Scientist: The target is a bacterial HTH hxlR-type domain-containing protein.

Target sequence: MRKTEKRSDCPISRTLDIFGDKWTLLIMRDLAFRGFQFYNEFLDSGEGIATNVLSDRLKMLEDKGIIISKKYEKLKTRKQYGLTKIGINTVPIILEMLVWGVNFDDSTIVVPEFYERFLNDKESLLKEVMTSLEEGMHKNFC

Starting binder sequence: MSAKEMLKFIEQNGGKSSEKTLEDFLVEELLKRYPDVDREEAKKAVYEFFARFLKYYLKGGSYTDEEIIEVLKKILRQKDMLVFYIYLQLRRR

All structures and binding effects here are predicted by a model, and none is an experimental finding.

What does R52Y do in the binder's third helix?

Colleague: Arg52 forms a salt bridge with the target's Glu113. With tyrosine there, predicted affinity rises, and this mutant becomes the parent sequence. Tyr52 lies against target Pro112, Glu113 and Glu116 and hydrogen-bonds to Glu116. A broad ring with a polar tip probably suits this patch better than a flexible charged chain.

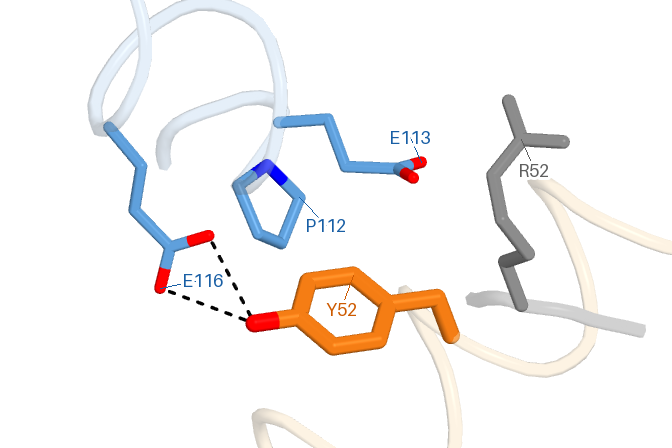
R52Y beside target Pro112, Glu113 and Glu116, with the old side chain gray, the new one orange and target residues blue. In every panel, a dashed line is a polar contact in that particular model; the text goes by what most predictions agree on, which may be fewer bonds.

Scientist: What about Q78G/D80F, in the fourth helix?

Colleague: Gln78 touches target Ile109, while Asp80 meets target Phe36 and forms a salt bridge with Arg34. Computed binding goes down sharply, and the model cannot place the binder reliably. Glycine may loosen the helix and phenylalanine cannot pair with a charge, but their effects are not separable.

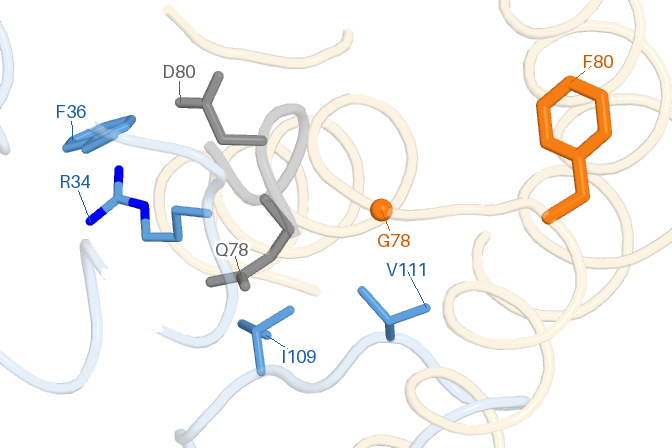
Q78G/D80F laid onto the parent's pose, near target Arg34, Phe36, Ile109 and Val111.

Scientist: And F53I, in the third helix?

Colleague: Phe53 rests on target Val111 and Pro112. The mutant is far less likely to bind, by the model. Ile53 keeps only Pro112, while binder Tyr52 loses target Glu116 and binder Tyr57 loses target Ile109 and Val110. The shorter, branched side chain seems to change how the whole helix sits.

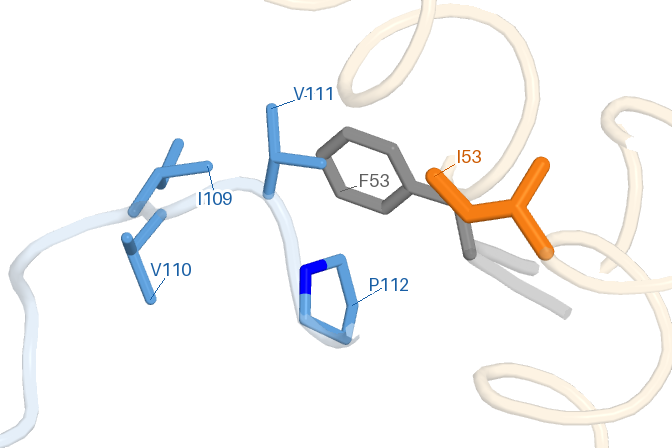
F53I with target Ile109, Val110, Val111 and Pro112.

Scientist: How does Y52R/M81F fare?

Colleague: Tyr52 holds the target's Pro112, Glu113 and Glu116, and Met81, in the fourth helix, contacts its Phe33, Val111 and Phe114. This pair comes out behind in the prediction. Arg52 regains its salt bridge but gives up Pro112 and Glu116, while Phe81 adds target Val110. Undoing R52Y could explain the decline, so the value of Phe81 remains unclear.

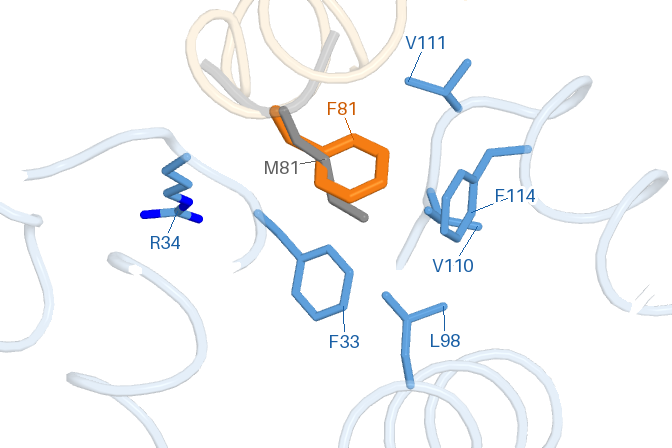
M81F among target Phe33, Val110, Val111 and Phe114.

Scientist: What happens with Q78L/F84W, both in the fourth helix?

Colleague: Gln78 reaches target Ile109, and Phe84 sits against target Phe33 and Val129. The mutant is superior by the score, so both substitutions join Tyr52 in the parent sequence. Leu78 spans target Ile109, Val110 and Val111, and Trp84 extends to target Arg34 and Phe114 while keeping the old partners. Both plausibly bury more nonpolar surface, though neither can be credited alone.

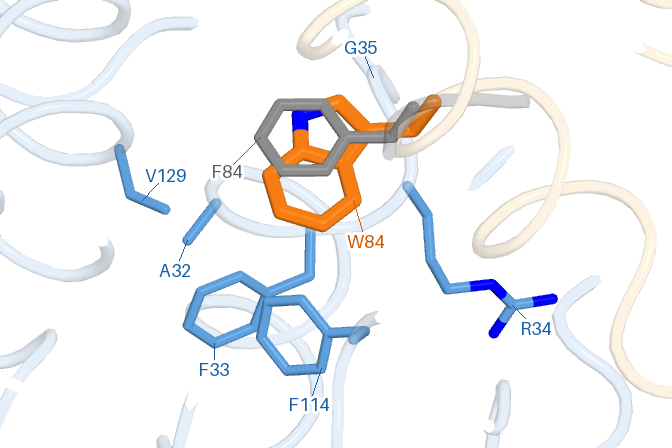
F84W surrounded by target Phe33, Arg34, Phe114 and Val129.

Scientist: What does Y52I/M81S do?

Colleague: Tyr52 supplies the hydrogen bond to target Glu116, and Met81 now nestles against target Val111 and Phe114. Predicted affinity falls steeply, with no dependable binding arrangement. Isoleucine lacks the ring and hydroxyl, and small, polar serine would leave a hydrophobic patch uncovered. Either loss could be responsible.

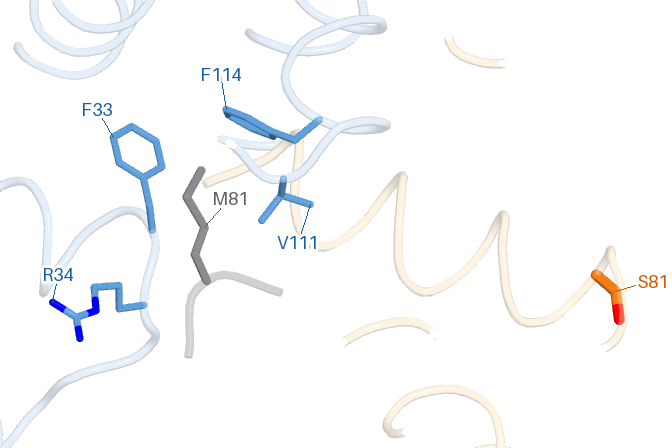
M81S superimposed on the parent's pose, near target Phe33, Val111 and Phe114.

Scientist: And R92S, at the binder's C-terminal end?

Colleague: Arg92 forms a salt bridge with target Glu128 but also lies near the positively charged target Arg117. Computed binding is about the same, so Arg92 stays. Serine only grazes Glu128. Removing an attraction and a repulsion together may leave little net effect.

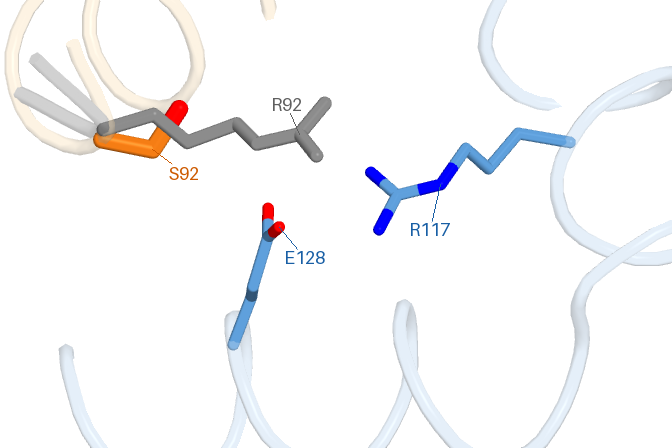
R92S near target Arg117 and Glu128.

Scientist: How about F53Y?

Colleague: It adds a hydroxyl to the ring that covers target Val111 and Pro112. The mutant comes out far behind in the prediction. Tyr53 retains Pro112, but both it and binder Leu78 lose Val111, and binder Tyr52 draws away from target Glu116. This nonpolar site may have no room for the hydroxyl, or no good partner for it.

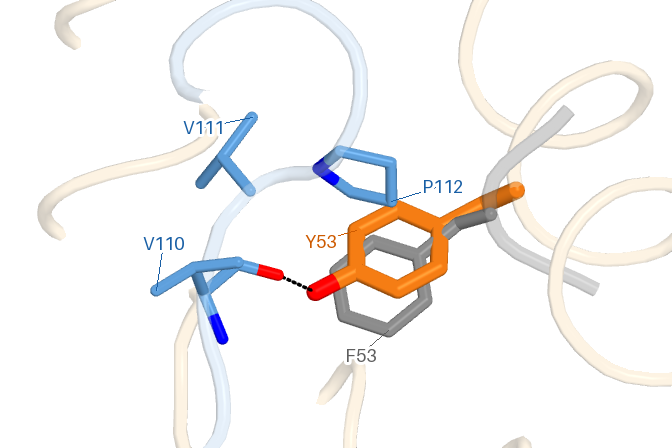
F53Y next to target Val110, Val111 and Pro112.

Scientist: What does a larger ring do in Y52W?

Colleague: Tyr52 lies across target Pro112, Glu113 and Glu116, hydrogen-bonding to the last. Tryptophan is inferior by the score. It touches the same residues but makes no hydrogen bond to Glu116, which suggests that tyrosine's hydroxyl contributes something that bulk cannot replace.

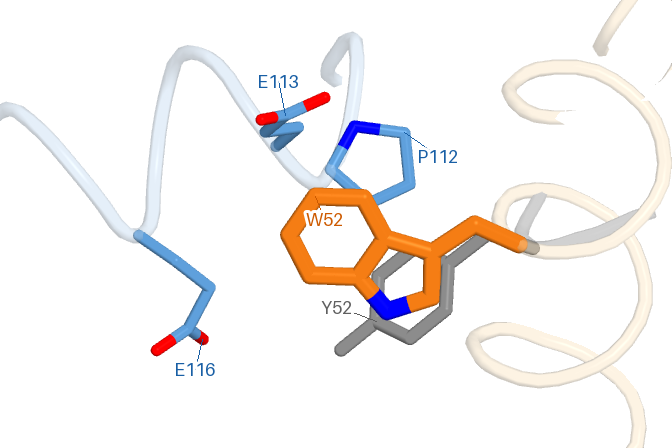
Y52W against target Pro112, Glu113 and Glu116.

Scientist: What about I69T, earlier in the fourth helix?

Colleague: Ile69 has no lasting contact with the target. Predicted affinity is essentially unchanged, and the parent sequence stands. Threonine also stays clear of the target, which probably explains why the added polarity matters little.

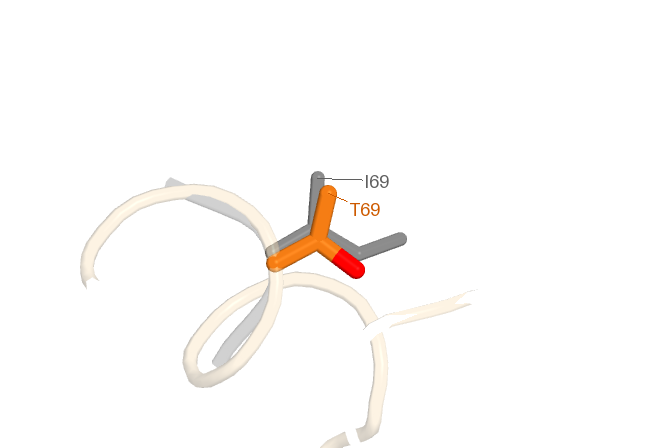
I69T, with no target residue close enough to be drawn.

Scientist: And R33K, in the binder's second helix?

Colleague: Arg33 contacts target Gly35 and Phe36, hydrogen-bonds to the Gly35 backbone and forms a salt bridge with target Glu41. The mutant is about as likely to bind, by the model, and is not carried forward. Lysine loses Phe36 but keeps both polar interactions, so either positive side chain appears adequate.

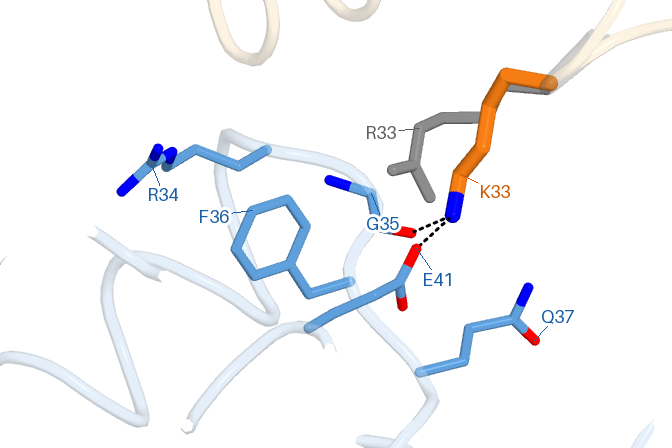
R33K with target Gly35, Phe36 and Glu41.

Scientist: What does the charge reversal K16E do?

Colleague: Lys16, also in the second helix, makes no persistent target contact. The mutant comes out level in the prediction, and Lys16 is kept. Glutamate finds no partner either, so the charge is probably too remote to matter.

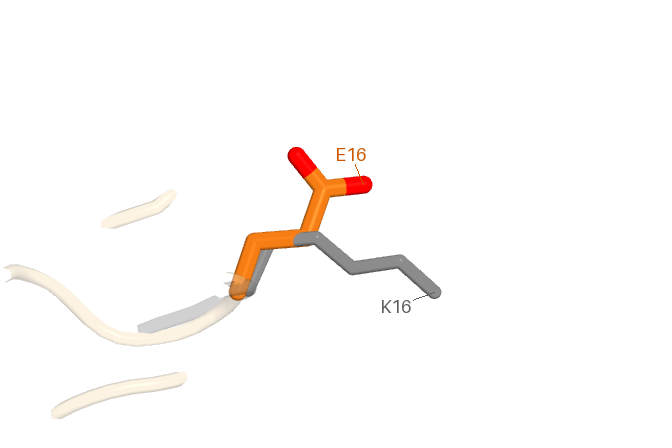
K16E, with no target residue near enough to show.

Scientist: How does the combination R33K/I75M behave?

Colleague: Arg33 engages target Gly35, Phe36 and Glu41, whereas Ile75, in the fourth helix, has no regular target partner. Computed binding holds steady, and neither substitution is kept. Lys33 again preserves the hydrogen bond and salt bridge, and Met75 stays off the interface. Since R33K is neutral alone, I75M looks neutral too.

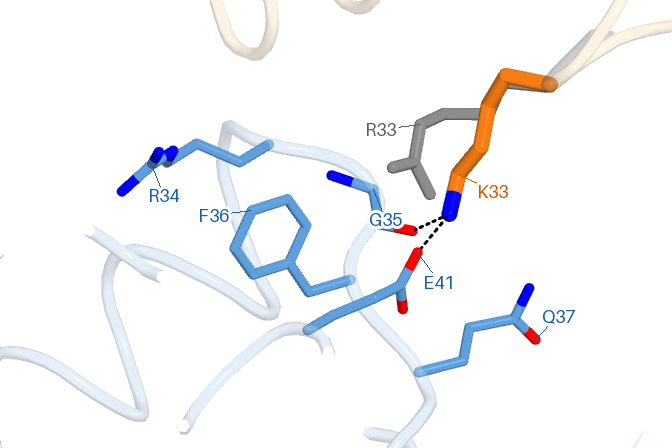
R33K, from R33K/I75M, beside target Gly35, Phe36 and Glu41.

Scientist: And I75M/Q89K?

Colleague: Ile75 is off the interface, and Gln89, late in the same helix, just brushes target Arg117 and Glu128. The score shows no real difference, so the parent sequence remains. Met75 gains no contact, and Lys89 brings a positive charge near Arg117. Water may screen that repulsion at the edge of the site.

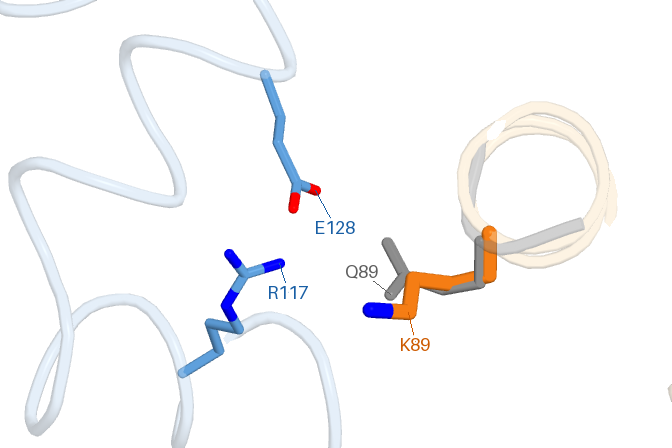
Q89K near target Arg117 and Glu128.

Scientist: What about Q89N?

Colleague: It shortens the glutamine that skims target Arg117 and Glu128. Predicted affinity hardly moves, and Gln89 stays. Asn89 has no consistent target contact, which fits a position that contributes little.

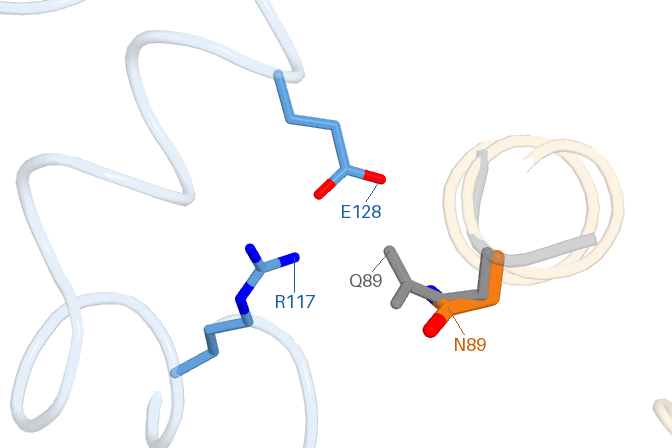
Q89N with target Arg117 and Glu128.

Scientist: What happens with R77V/D80W, in the fourth helix?

Colleague: Arg77 leans on target Ile109, and Asp80 touches target Phe36 and pairs with the charge of Arg34. Computed binding goes down a long way. Val77 and Trp80 reach the same residues, but the salt bridge is gone, and binder Arg33 no longer lies snugly against target Gly35. The missing charge pair is a plausible cause, although valine is also a poorer helix former than arginine.

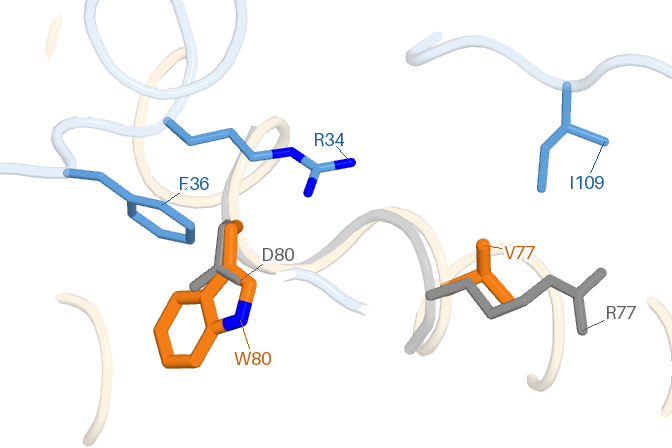
R77V/D80W beside target Arg34, Phe36 and Ile109.

Scientist: How does Y56M/L88K do?

Colleague: Tyr56, in the third helix, covers target Pro112 and Glu116, and Leu88, in the fourth, meets target Val129. The mutant is much less likely to bind, by the model. Met56 keeps only Pro112, and Lys88 trades Val129 for a hydrogen bond to target Ser132. Binder Tyr52, Leu78 and Asp80 also lose interactions. Poorer nonpolar packing may shift the interface, but the blame cannot be divided.

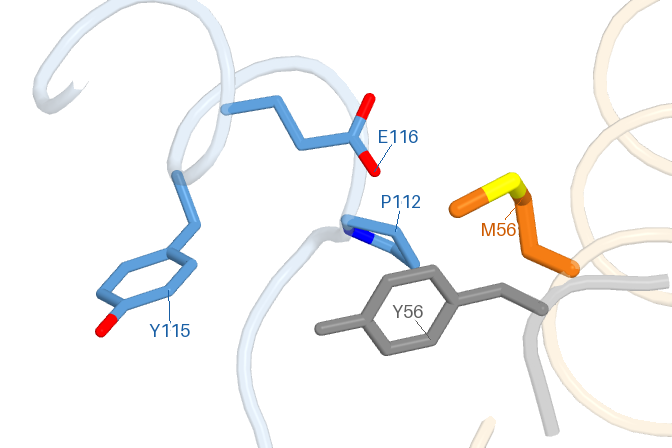
Y56M near target Pro112, Tyr115 and Glu116.

Scientist: And F53L/R77E?

Colleague: Phe53 sits over target Val111 and Pro112, and Arg77 over target Ile109. Predicted affinity falls. Glu77 still touches Ile109, but Leu53 loses Val111, and binder Tyr52 loses Pro112 and Glu116. Binder Tyr52 and Trp84 gain hydrogen bonds to the target backbone, apparently without compensating. The pattern resembles the other substitutions at 53, though R77E may contribute.

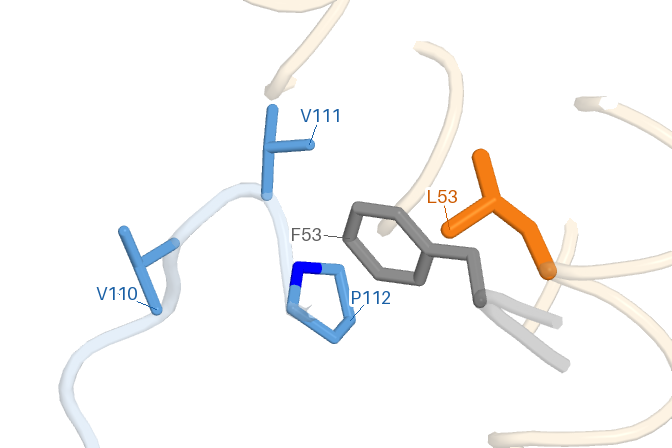
F53L with target Val110, Val111 and Pro112.

Scientist: Which design is best overall?

Colleague: The one carrying R52Y/Q78L/F84W. It is far superior to the starting binder by the score, and its modelled interface is confident.

Final binder sequence: MSAKEMLKFIEQNGGKSSEKTLEDFLVEELLKRYPDVDREEAKKAVYEFFAYFLKYYLKGGSYTDEEIIEVLKKILRLKDMLVWYIYLQLRRR

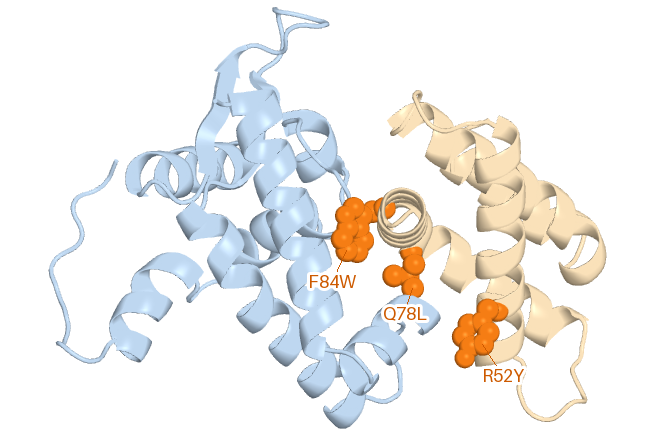
The final complex, with the target pale blue, the binder pale orange and side chains that differ from the start as orange spheres.

Scientist: What does this target want from a binder?

Colleague: The predictions favor nonpolar cover for the target stretch from Ile109 to Pro112 and for its Phe33, Phe114 and Val129. On the binder's third helix, they favor phenylalanine at 53 and tyrosine at 52, whose hydroxyl can reach target Glu116. On the fourth, they favor Leu78 and Trp84 together. Binder Tyr56, Met81 and Leu88 also look worth keeping, though that evidence comes from paired substitutions.

Around this core, the modelled interface has binder Asp80 opposite target Arg34, and arginine or lysine at binder position 33 opposite target Glu41. Binder positions 16, 69, 75, 89 and 92 tolerate the substitutions tried.

The predictions argue against replacing Phe53, even with a close relative, or giving up Tyr52's hydrogen bond. More tentatively, they disfavor an aromatic ring in place of Asp80, glycine at 78, and polar or charged side chains at 81 and 88.